# Designing a minibinder against the molybdopterin synthase sulfur carrier subunit

The target is the molybdopterin synthase sulfur carrier subunit from Alphaproteobacteria.

Target sequence: MKVFVRVLGFSNIDTIGLGPTGESYIQIPIGTSLSEFIAQLPIPNSSPAILVNGSTIPPEKRASRLLLDKDEITIFPALKGGNLFFKLPKICSID

Starting binder sequence: SDSMDVEKLVNLLEEVFERISDARSKVTVLMAVIEMALNGDALEEFAEKLGPETVDKLMKLIEDYRNGNIDDEEAVERIEEILEEIKEAA

A model of the two together, with the target as the first chain:
């Protein structure tokens, strides 16, 4: 099966193996999990943010998320302290 | 770096605008990046450096898009405007 992968925000895209654009279609075996796929990429960040088809996949769900044909995977570095879920602001007023 | 990442946020948002052309895909990734920045332990530091008005704009944009008040193209335009404001303040 074939998936589309895109990496963003990494300073040395050429070392990731996706070419100079940082994106590629990759042929993978049927039944490959997201965690198995990510392990094959030399991502310089140990805790990247990962989207599949626009949906955030948290680390604990990556081993059980089987990739499908034509899945779109987006990988970018986590910002400091960042979870992808919204928190209430403590110092900002909305009023 | 790991102490304050406004530069990383700006660079990541700019990279999304440069490399993703489809409005749906662009807004999806932009929203994820913005939500990550707003949910971090560094939120107070982001609010201090960006200004409380900018943080309020980002939160309101997310709410408007999730509620269906603005479409993909309008969300992209508003994110781009806010990004330019951040760049001018830096």
């Amino acid at each position: 099966m074939k998936v589309f992968v895109r990496v963003l925000g990494f300073s040395n895209i050429d070392t990731i193996g996706l070419g100079p654009t940082g994106e590629s279609y990759i042929q993978i075996p049927i039944g490959t999990s997201l965690s198995e796929f990510i392990a094959q990429l030399p991502i310089p960040n140990s805790s990247p943010a990962i989207l599949v088809n626009g949906s955030t996949i948290p680390p604990e769900k990556r081993a059980s998320r089987l990739l499908l044909d034509k899945d779109e995977i987006t990988i970018f570095p986590a910002l400091k302290g960042g979870n992808l879920f919204f928190k209430l602001p403590k110092i900002c007023s909305i009023d | 770096s790991d102490s304050m990442d406004v530069e990383k946020l700006v660079n990541l948002l700019e990279e999304v605008f440069e490399r993703i052309s489809d409005a749906r895909s662009k807004v999806t990734v932009l929203m994820a990046v913005i939500e990550m920045a707003l949910n971090g332990d560094a939120l107070e530091e982001f609010a201090e450096k960006l200004g409380p008005e900018t943080v309020d704009k980002l939160m309101k944009l997310i709410e408007d898009y999730r509620n269906g008040n603005i479409d993909d193209e309008e969300a992209v335009e508003r994110i781009e405007e806010i990004l330019e404001e951040i760049k001018e303040a830096a």

The structures and binding effects described here are computed, not measured: they are plausible predictions that no experiment has confirmed.

## Arg19 and its neighbors on helices 1 and 2

The first variant combined R19D, on helix 1 of the binder, with M36H, on helix 2. Together they were predicted to impair binding severely, so the starting design remained the best design so far. Arg19 had formed a salt bridge with target Glu23 and side-chain hydrogen bonds to the backbone of target Val7, Thr21 and Gly22. Met36 had sat against a largely nonpolar patch that included target Phe76, Ala78, Leu79 and Leu84. With both changes in place, the model could not settle on a reliable placement for the binder, so there were no new contacts to interpret. One likely factor is charge, since Asp19 would be negative near the negative Glu23, but the share owed to each change is unknown.

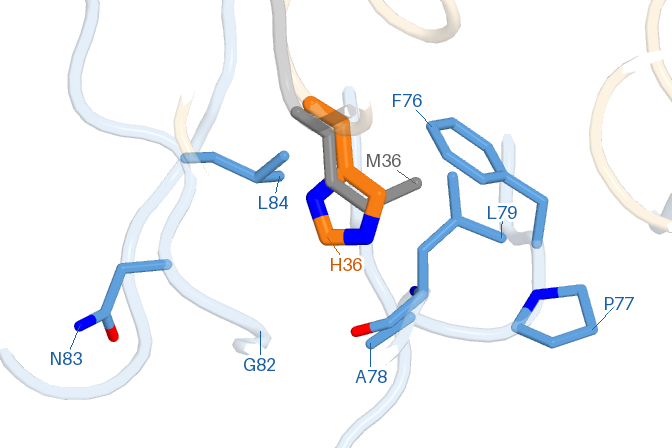
Close-up of M36H, with the old side chain in gray, the new one in orange and target residues, including Phe76, Leu79 and Leu84, in blue. Dashes in these pictures mark polar contacts in a single prediction; the text goes by what most predictions agree on, which may be fewer bonds.

The next variant carried E15N, on helix 1, and G40N, in the loop after helix 2. Its predicted affinity decreased, and neither change was kept. Glu15 had packed against target Leu8 while its side chain hydrogen-bonded to the backbone of target Gly9. Asn15 kept the hydrogen bond but lost the packing, perhaps because its side chain is shorter. Gly40 had only brushed target Gly81 and Gly82, and Asn40 found no lasting partner. The binder also shifted, and Arg19 lost its salt bridge with target Glu23, so the effect cannot be pinned on either change.

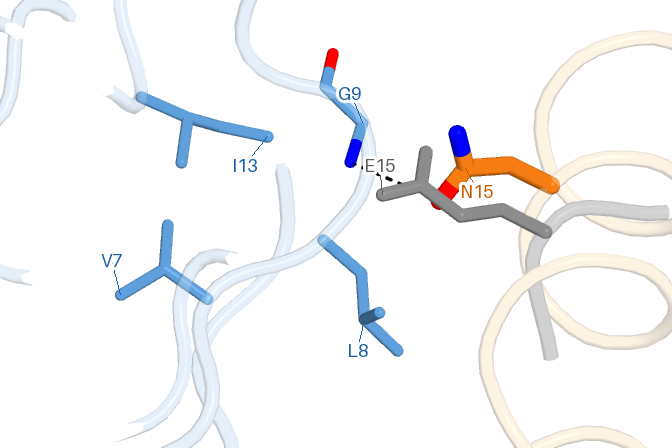
Close-up of E15N beside target Leu8 and Gly9.

R19Q was then paired with L43P, at helix 3. This variant was also predicted to impair binding, and the starting design stayed in place. Gln19 still packed against target Leu8, but the hydrogen bonds to the target backbone and the salt bridge with target Glu23 were gone. An uncharged glutamine cannot replace that salt bridge, which probably contributed. Pro43, for its part, gained packing against target Ile91, where Leu43 had touched target Leu88 only lightly. Elsewhere, binder Leu9 lost its packing on target Leu79. Because the two changes came together, their effects remain unseparated.

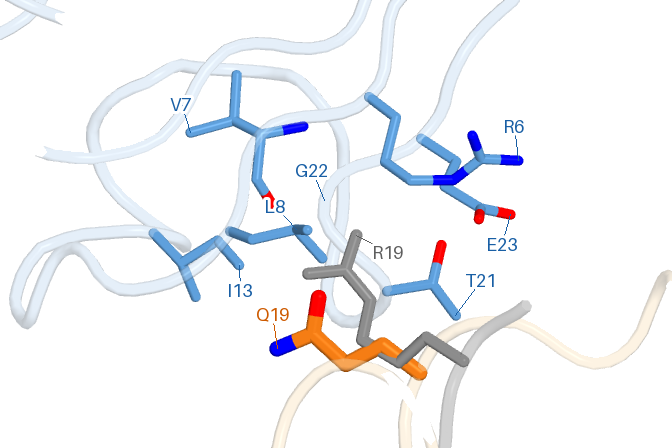
Close-up of R19Q near target Val7, Thr21, Gly22 and Glu23.

## Helix 3 and the start of helix 1

One variant joined E44P, on helix 3, to D56M, on helix 4. Predicted affinity was essentially unchanged, and neither change was carried forward. Residue 44 had no lasting contact with the target before or after, and residue 56 stayed only loosely near target Ile94. With so little contact at either position, a small effect is unsurprising. Two contacts did appear elsewhere, a salt bridge from binder Glu45 to target Lys80 and packing of binder Met59 on target Ile91, but they brought no clear predicted benefit.

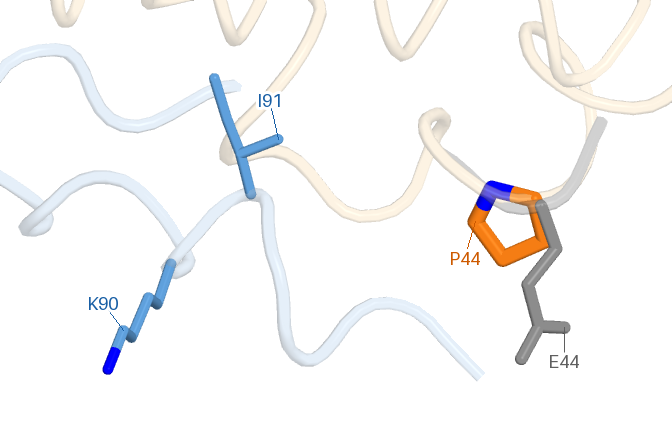
Close-up of E44P, with target Lys90 and Ile91.

D5L and K8L, both near the start of helix 1, were tried together. Predicted affinity increased, and both changes were carried into the best design so far. Asp5 had used its side chain to hydrogen-bond to the backbone of target Lys80. Leu5 gave that up and lay loosely near target Leu79, Lys80 and Gly81. Lys8 had hardly met target Leu79, whereas Leu8 packed against it. A nonpolar leucine suits a nonpolar partner such as target Leu79, which may explain part of the gain. The binder shifted as well, and the salt bridge between Arg19 and target Glu23 was absent from this pose, so the predicted improvement came despite that loss.

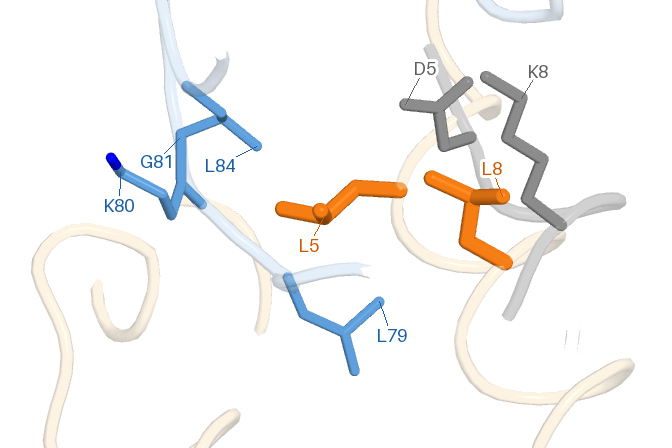
Close-up of D5L and K8L around target Leu79, Lys80 and Gly81.

## Glu15, facing target Leu8 and Gly9

E15Y, on helix 1, was combined with E45T, on helix 3. The pair was predicted to impair binding severely, and both were dropped. Tyr15 packed on target Gly9 but lost Glu15's hydrogen bond to that residue's backbone and its packing on target Leu8. Thr45 had no lasting contact, though Glu45 had only skimmed target Gly81. The pose shifted, binder Leu12 came away from target Leu8, and Arg19 lost hydrogen bonds to the backbone of target Val7 and Gly22. The bulk of the tyrosine ring may have disturbed these neighbors, but E45T was present too.

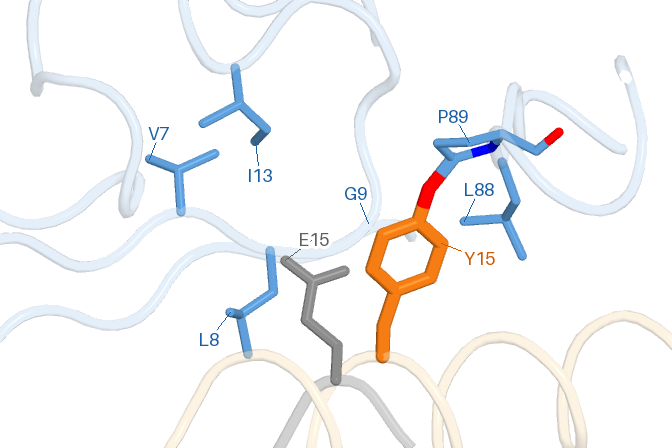
Close-up of E15Y near target Val7, Leu8 and Gly9.

The same two positions were changed again, this time as E15L and E45L. Predicted affinity decreased, and the best design so far did not change. Leu15 sat only loosely by target Gly9, without the earlier hydrogen bond or the packing on target Leu8. A leucine side chain cannot form hydrogen bonds, which fits the loss. Leu45 had no steady partner, and Arg19 again lost its hydrogen bond to the backbone of target Gly22. As before, the two changes cannot be judged separately.

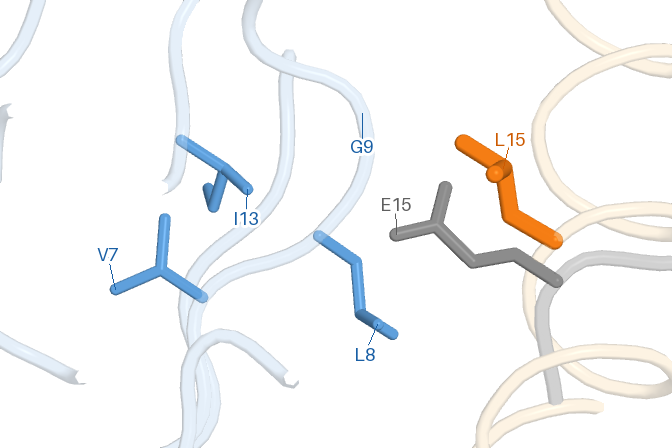
Close-up of E15L near target Leu8 and Gly9.

## Helix 1 and the start of helix 2

N11K, on helix 1, and T28Q, on helix 2, made up the next variant. It was predicted to improve binding, and both changes were kept. Asn11 had no steady contact, while Lys11 packed against target Gly9, probably helped by its longer side chain. Residue 28 packed on target Gly54 both before and after. The binder shifted slightly in its placement, and Leu8 gained packing on target Pro77. The predicted gain belongs to the pair, since neither change was tested alone.

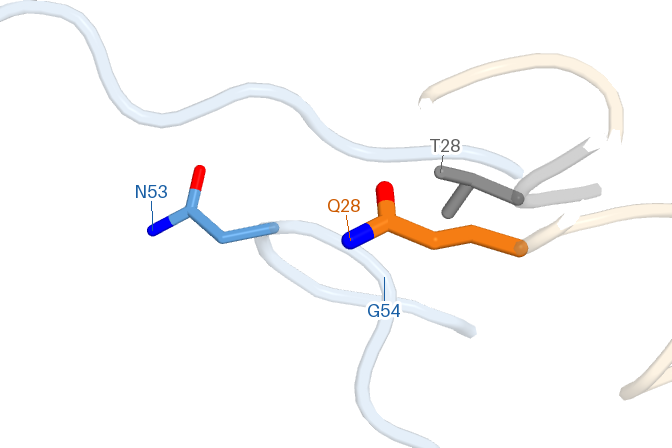
Close-up of T28Q beside target Asn53 and Gly54.

L12I, on helix 1, was introduced alongside S25R, on helix 2. Predicted affinity increased again, and both changes joined the best design so far. Leu12 had packed on target Leu8, Phe76 and Leu79, and Ile12 kept only the packing on Phe76. Ser25 had barely reached target Glu72, whereas Arg25 packed on target Asn53 and Glu72 and formed a salt bridge with Glu72. The attraction between positive arginine and negative glutamate is a plausible source of the improvement, but this variant alone could not separate it from L12I. Val29 lost its packing on target Thr74.

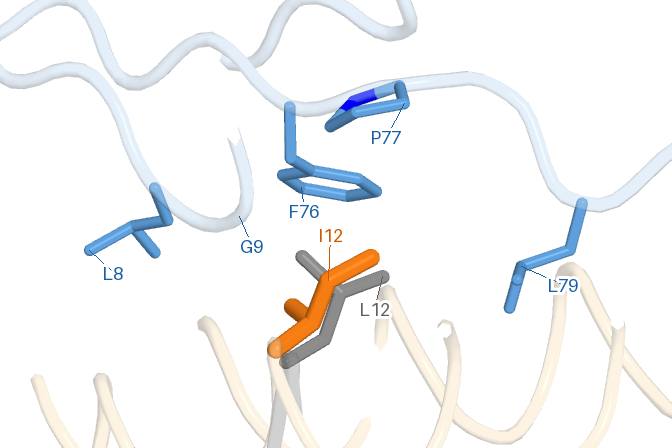
Close-up of L12I near target Leu8, Phe76 and Leu79.

K11R and Q28W revisited two positions changed earlier. Predicted affinity stayed about level, so Lys11 and Gln28 were retained. Arg11 still packed on target Gly9 and added a side-chain hydrogen bond to the backbone of target Phe10. Trp28 packed on target Asn53 as well as Gly54. Val29 regained its packing on target Thr74, but Arg25 no longer packed on target Glu72. These gains and losses may have offset one another, though the contacts do not settle the matter.

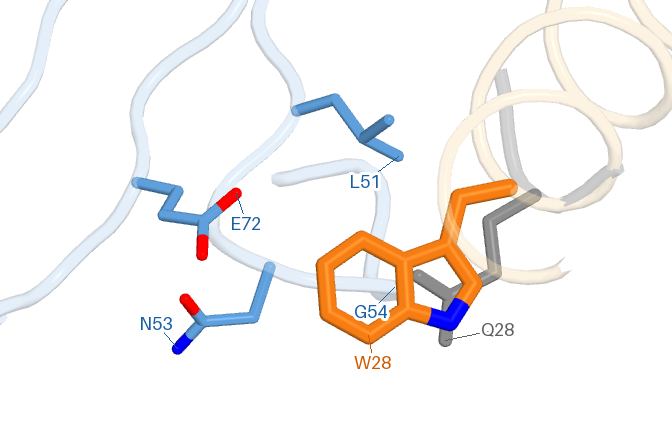
Close-up of Q28W near target Asn53, Gly54 and Glu72, with the earlier binder laid onto the new pose.

Q28W returned in another variant, now with E15I. This combination was predicted to impair binding severely, and neither change was adopted. The binder took up a different pose, in which Trp28 packed on target Phe86 instead of Gly54, and Ile15 had no steady contact. Isoleucine, being nonpolar, could not replace Glu15's hydrogen bond to the backbone of target Gly9, which may have contributed. With the whole placement altered, contact-by-contact comparison says little about which change mattered more.

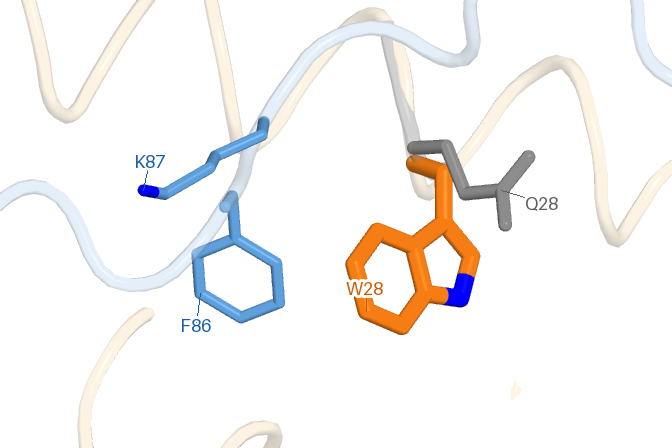
Close-up of Q28W near target Phe86 and Lys87, with the earlier binder laid onto the new pose.

Q28I was next paired with E45L. Predicted affinity decreased, and Gln28 and Glu45 stayed. Ile28 packed on target Gly54 just as Gln28 had. Glu45 had lain loosely near target Gly81 and Gly82, and Leu45 lost even that. These modest differences do not really explain the result, and it cannot be assigned to one position.

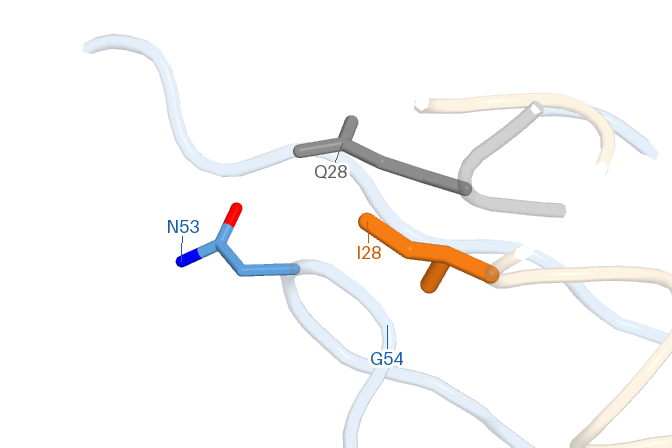
Close-up of Q28I beside target Asn53 and Gly54.

## Positions 25 and 29 on helix 2

R25I was made alone, so its effect can be read directly. It was predicted to impair binding, and Arg25 was kept. Arg25 had packed on target Asn53 and Glu72 and formed a salt bridge with Glu72. Ile25 only hovered near target Arg6, Asn53, Gly54 and Glu72. Isoleucine has no charge to pair with Glu72, a likely reason for the decline. Val29 regained packing on target Thr74, but this did not make up the predicted loss.

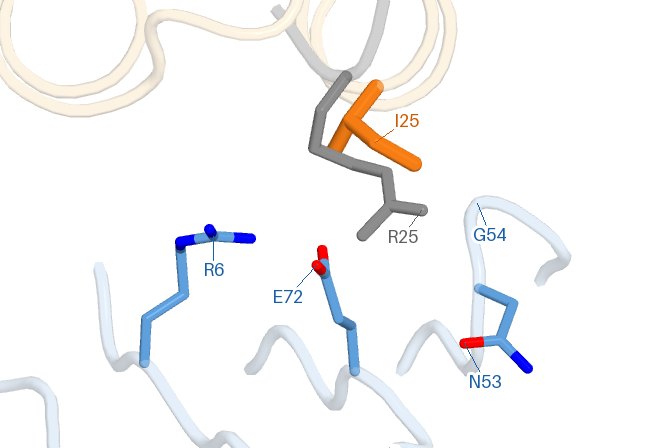
Close-up of R25I near target Asn53, Gly54 and Glu72.

V29L was also a single change. Predicted affinity decreased, and valine remained at this position. Val29 had rested loosely near target Leu8, Leu51 and Thr74, while Leu29 packed on Thr74. On contacts alone this might have looked like a gain, so they do not explain the outcome. Leucine's extra size may have fitted less well, but that is only a guess.

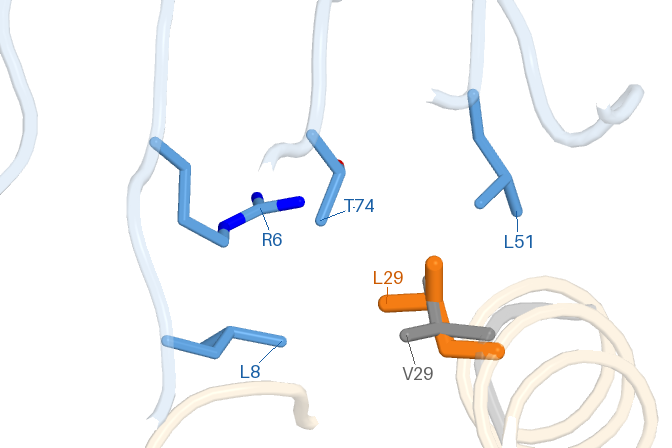
Close-up of V29L near target Leu8, Leu51 and Thr74.

## Helix 3 and the end of helix 1

F46Y, on helix 3, left predicted affinity about the same, and Phe46 was retained. Phe46 had packed on target Leu79, whereas Tyr46 touched it only lightly. Binder Ile12 and Ala37 gained packing on that same leucine as Leu5 lost it. This redistribution of contact around Leu79 may be why the overall effect was so small.

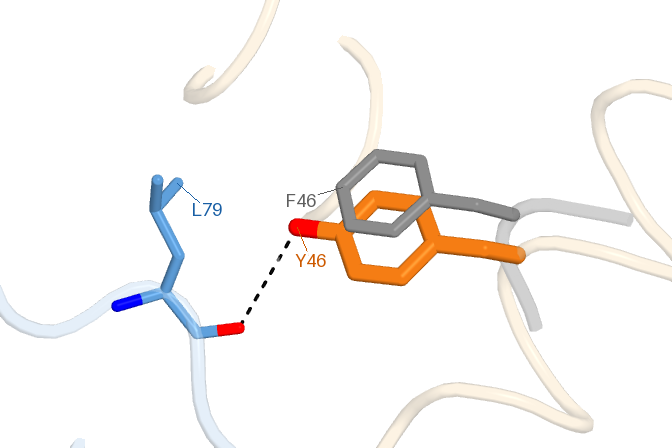
Close-up of F46Y beside target Leu79.

V16T, on helix 1, was predicted to improve binding by itself, and threonine was carried forward. Both Val16 and Thr16 lay only loosely near target Leu8, so the local contact hardly changed. Elsewhere, Val29 recovered its packing on target Thr74, while Glu15 lost its packing on target Leu8. The contacts do not clearly account for the improvement.

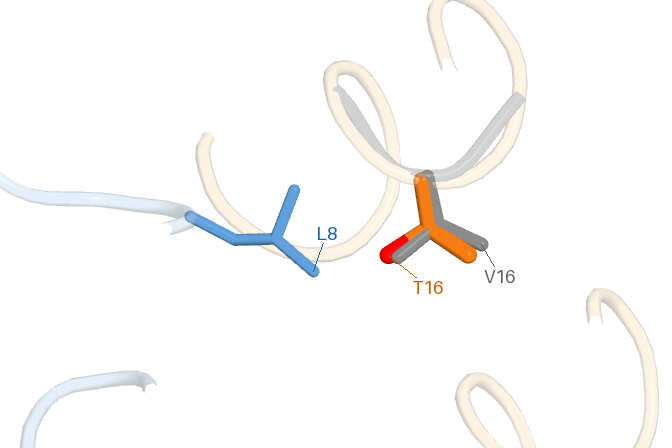
Close-up of V16T near target Leu8, with the earlier binder laid onto the new pose.

I20V, in the loop after helix 1, made no appreciable difference to predicted affinity, and Ile20 stayed. Both side chains packed on target Arg6. Valine is only slightly smaller than isoleucine and equally nonpolar, which fits the neutral result.

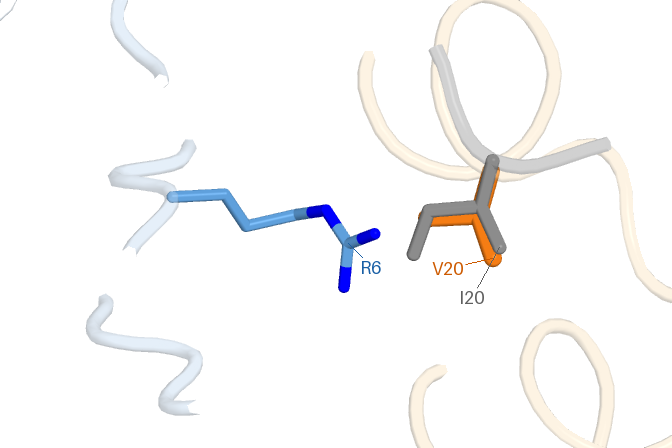
Close-up of I20V beside target Arg6.

## Position 25 with Ala37

R25Y was combined with A37V, both on helix 2. The variant was predicted to impair binding, and neither change was kept. Arg25 had packed on target Asn53, Gly54 and Glu72 and held its salt bridge with Glu72. Tyr25 still packed on Asn53 and Gly54 and gained a hydrogen bond to target Thr74, but it lacked the positive charge to pair with Glu72, which probably mattered. Residue 37 stayed loosely near target Leu79 throughout, and Val29 lost its packing on Thr74. A37V may have contributed.

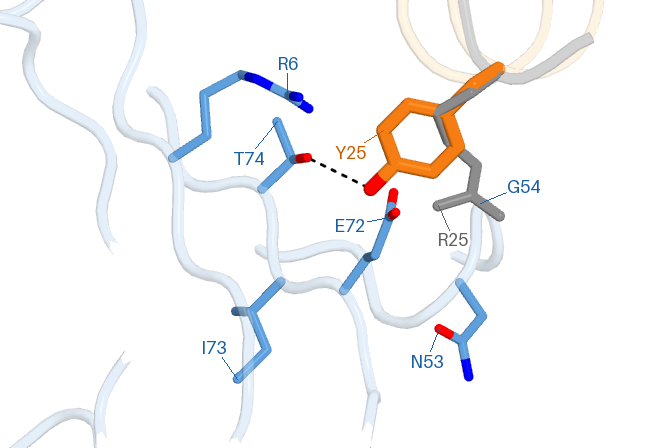
Close-up of R25Y near target Asn53, Gly54, Glu72 and Thr74.

## The final design

The best design overall was the one that had accumulated D5L, K8L, N11K, T28Q, L12I, S25R and V16T. Its predicted affinity was far higher than that of the starting design, and the model placed its interface with confidence. The salt bridge between Arg19 and target Glu23 was present in this final pose.

Final binder sequence: SDSMLVELLVKILEETFERISDARRKVQVLMAVIEMALNGDALEEFAEKLGPETVDKLMKLIEDYRNGNIDDEEAVERIEEILEEIKEAA

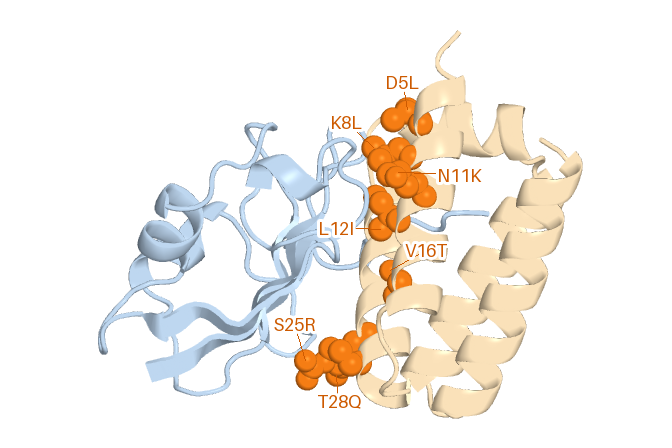
The whole final complex, with the target in pale blue, the binder in pale orange and the side chains that differ from the start as orange spheres.

## What this target wants from a binder

Around target Leu79, the predictions favored nonpolar side chains. Leucines at positions 5 and 8 were supported as a pair, and Phe46 could become tyrosine with little predicted effect. Met36 packed on the same region, but its replacement was tested only alongside the loss of Arg19.

Near target Leu8 and Gly9, they favored glutamate at position 15. Asparagine, tyrosine, leucine and isoleucine all appeared in variants with lower predicted affinity, though always with a second change. Lysine at 11 was part of an improvement, and arginine appeared tolerated there. Threonine at 16 was favored on its own, for reasons the contacts left unclear.

Charge mattered most plausibly at two places. Arginine at 19 could pair with target Glu23, and both aspartate and glutamine there accompanied predicted losses, again with partner changes. Arginine at 25 could pair with target Glu72. The single change to isoleucine gave this position the firmer support, and the tyrosine variant agreed with it.

Elsewhere, valine was favored over leucine at 29, and valine or isoleucine seemed to serve equally at 20. Glutamine at 28 was a reasonable choice, but the evidence against its alternatives was mixed. Leu9, Ala32 and Val33 also contacted the target in the final design, but were never varied, so their importance remained untested.

The predictions therefore advised against removing the positive charge at 19 or 25, or replacing Glu15. They also cautioned against judging a change by added contact alone: V29L gained packing, yet its predicted affinity fell.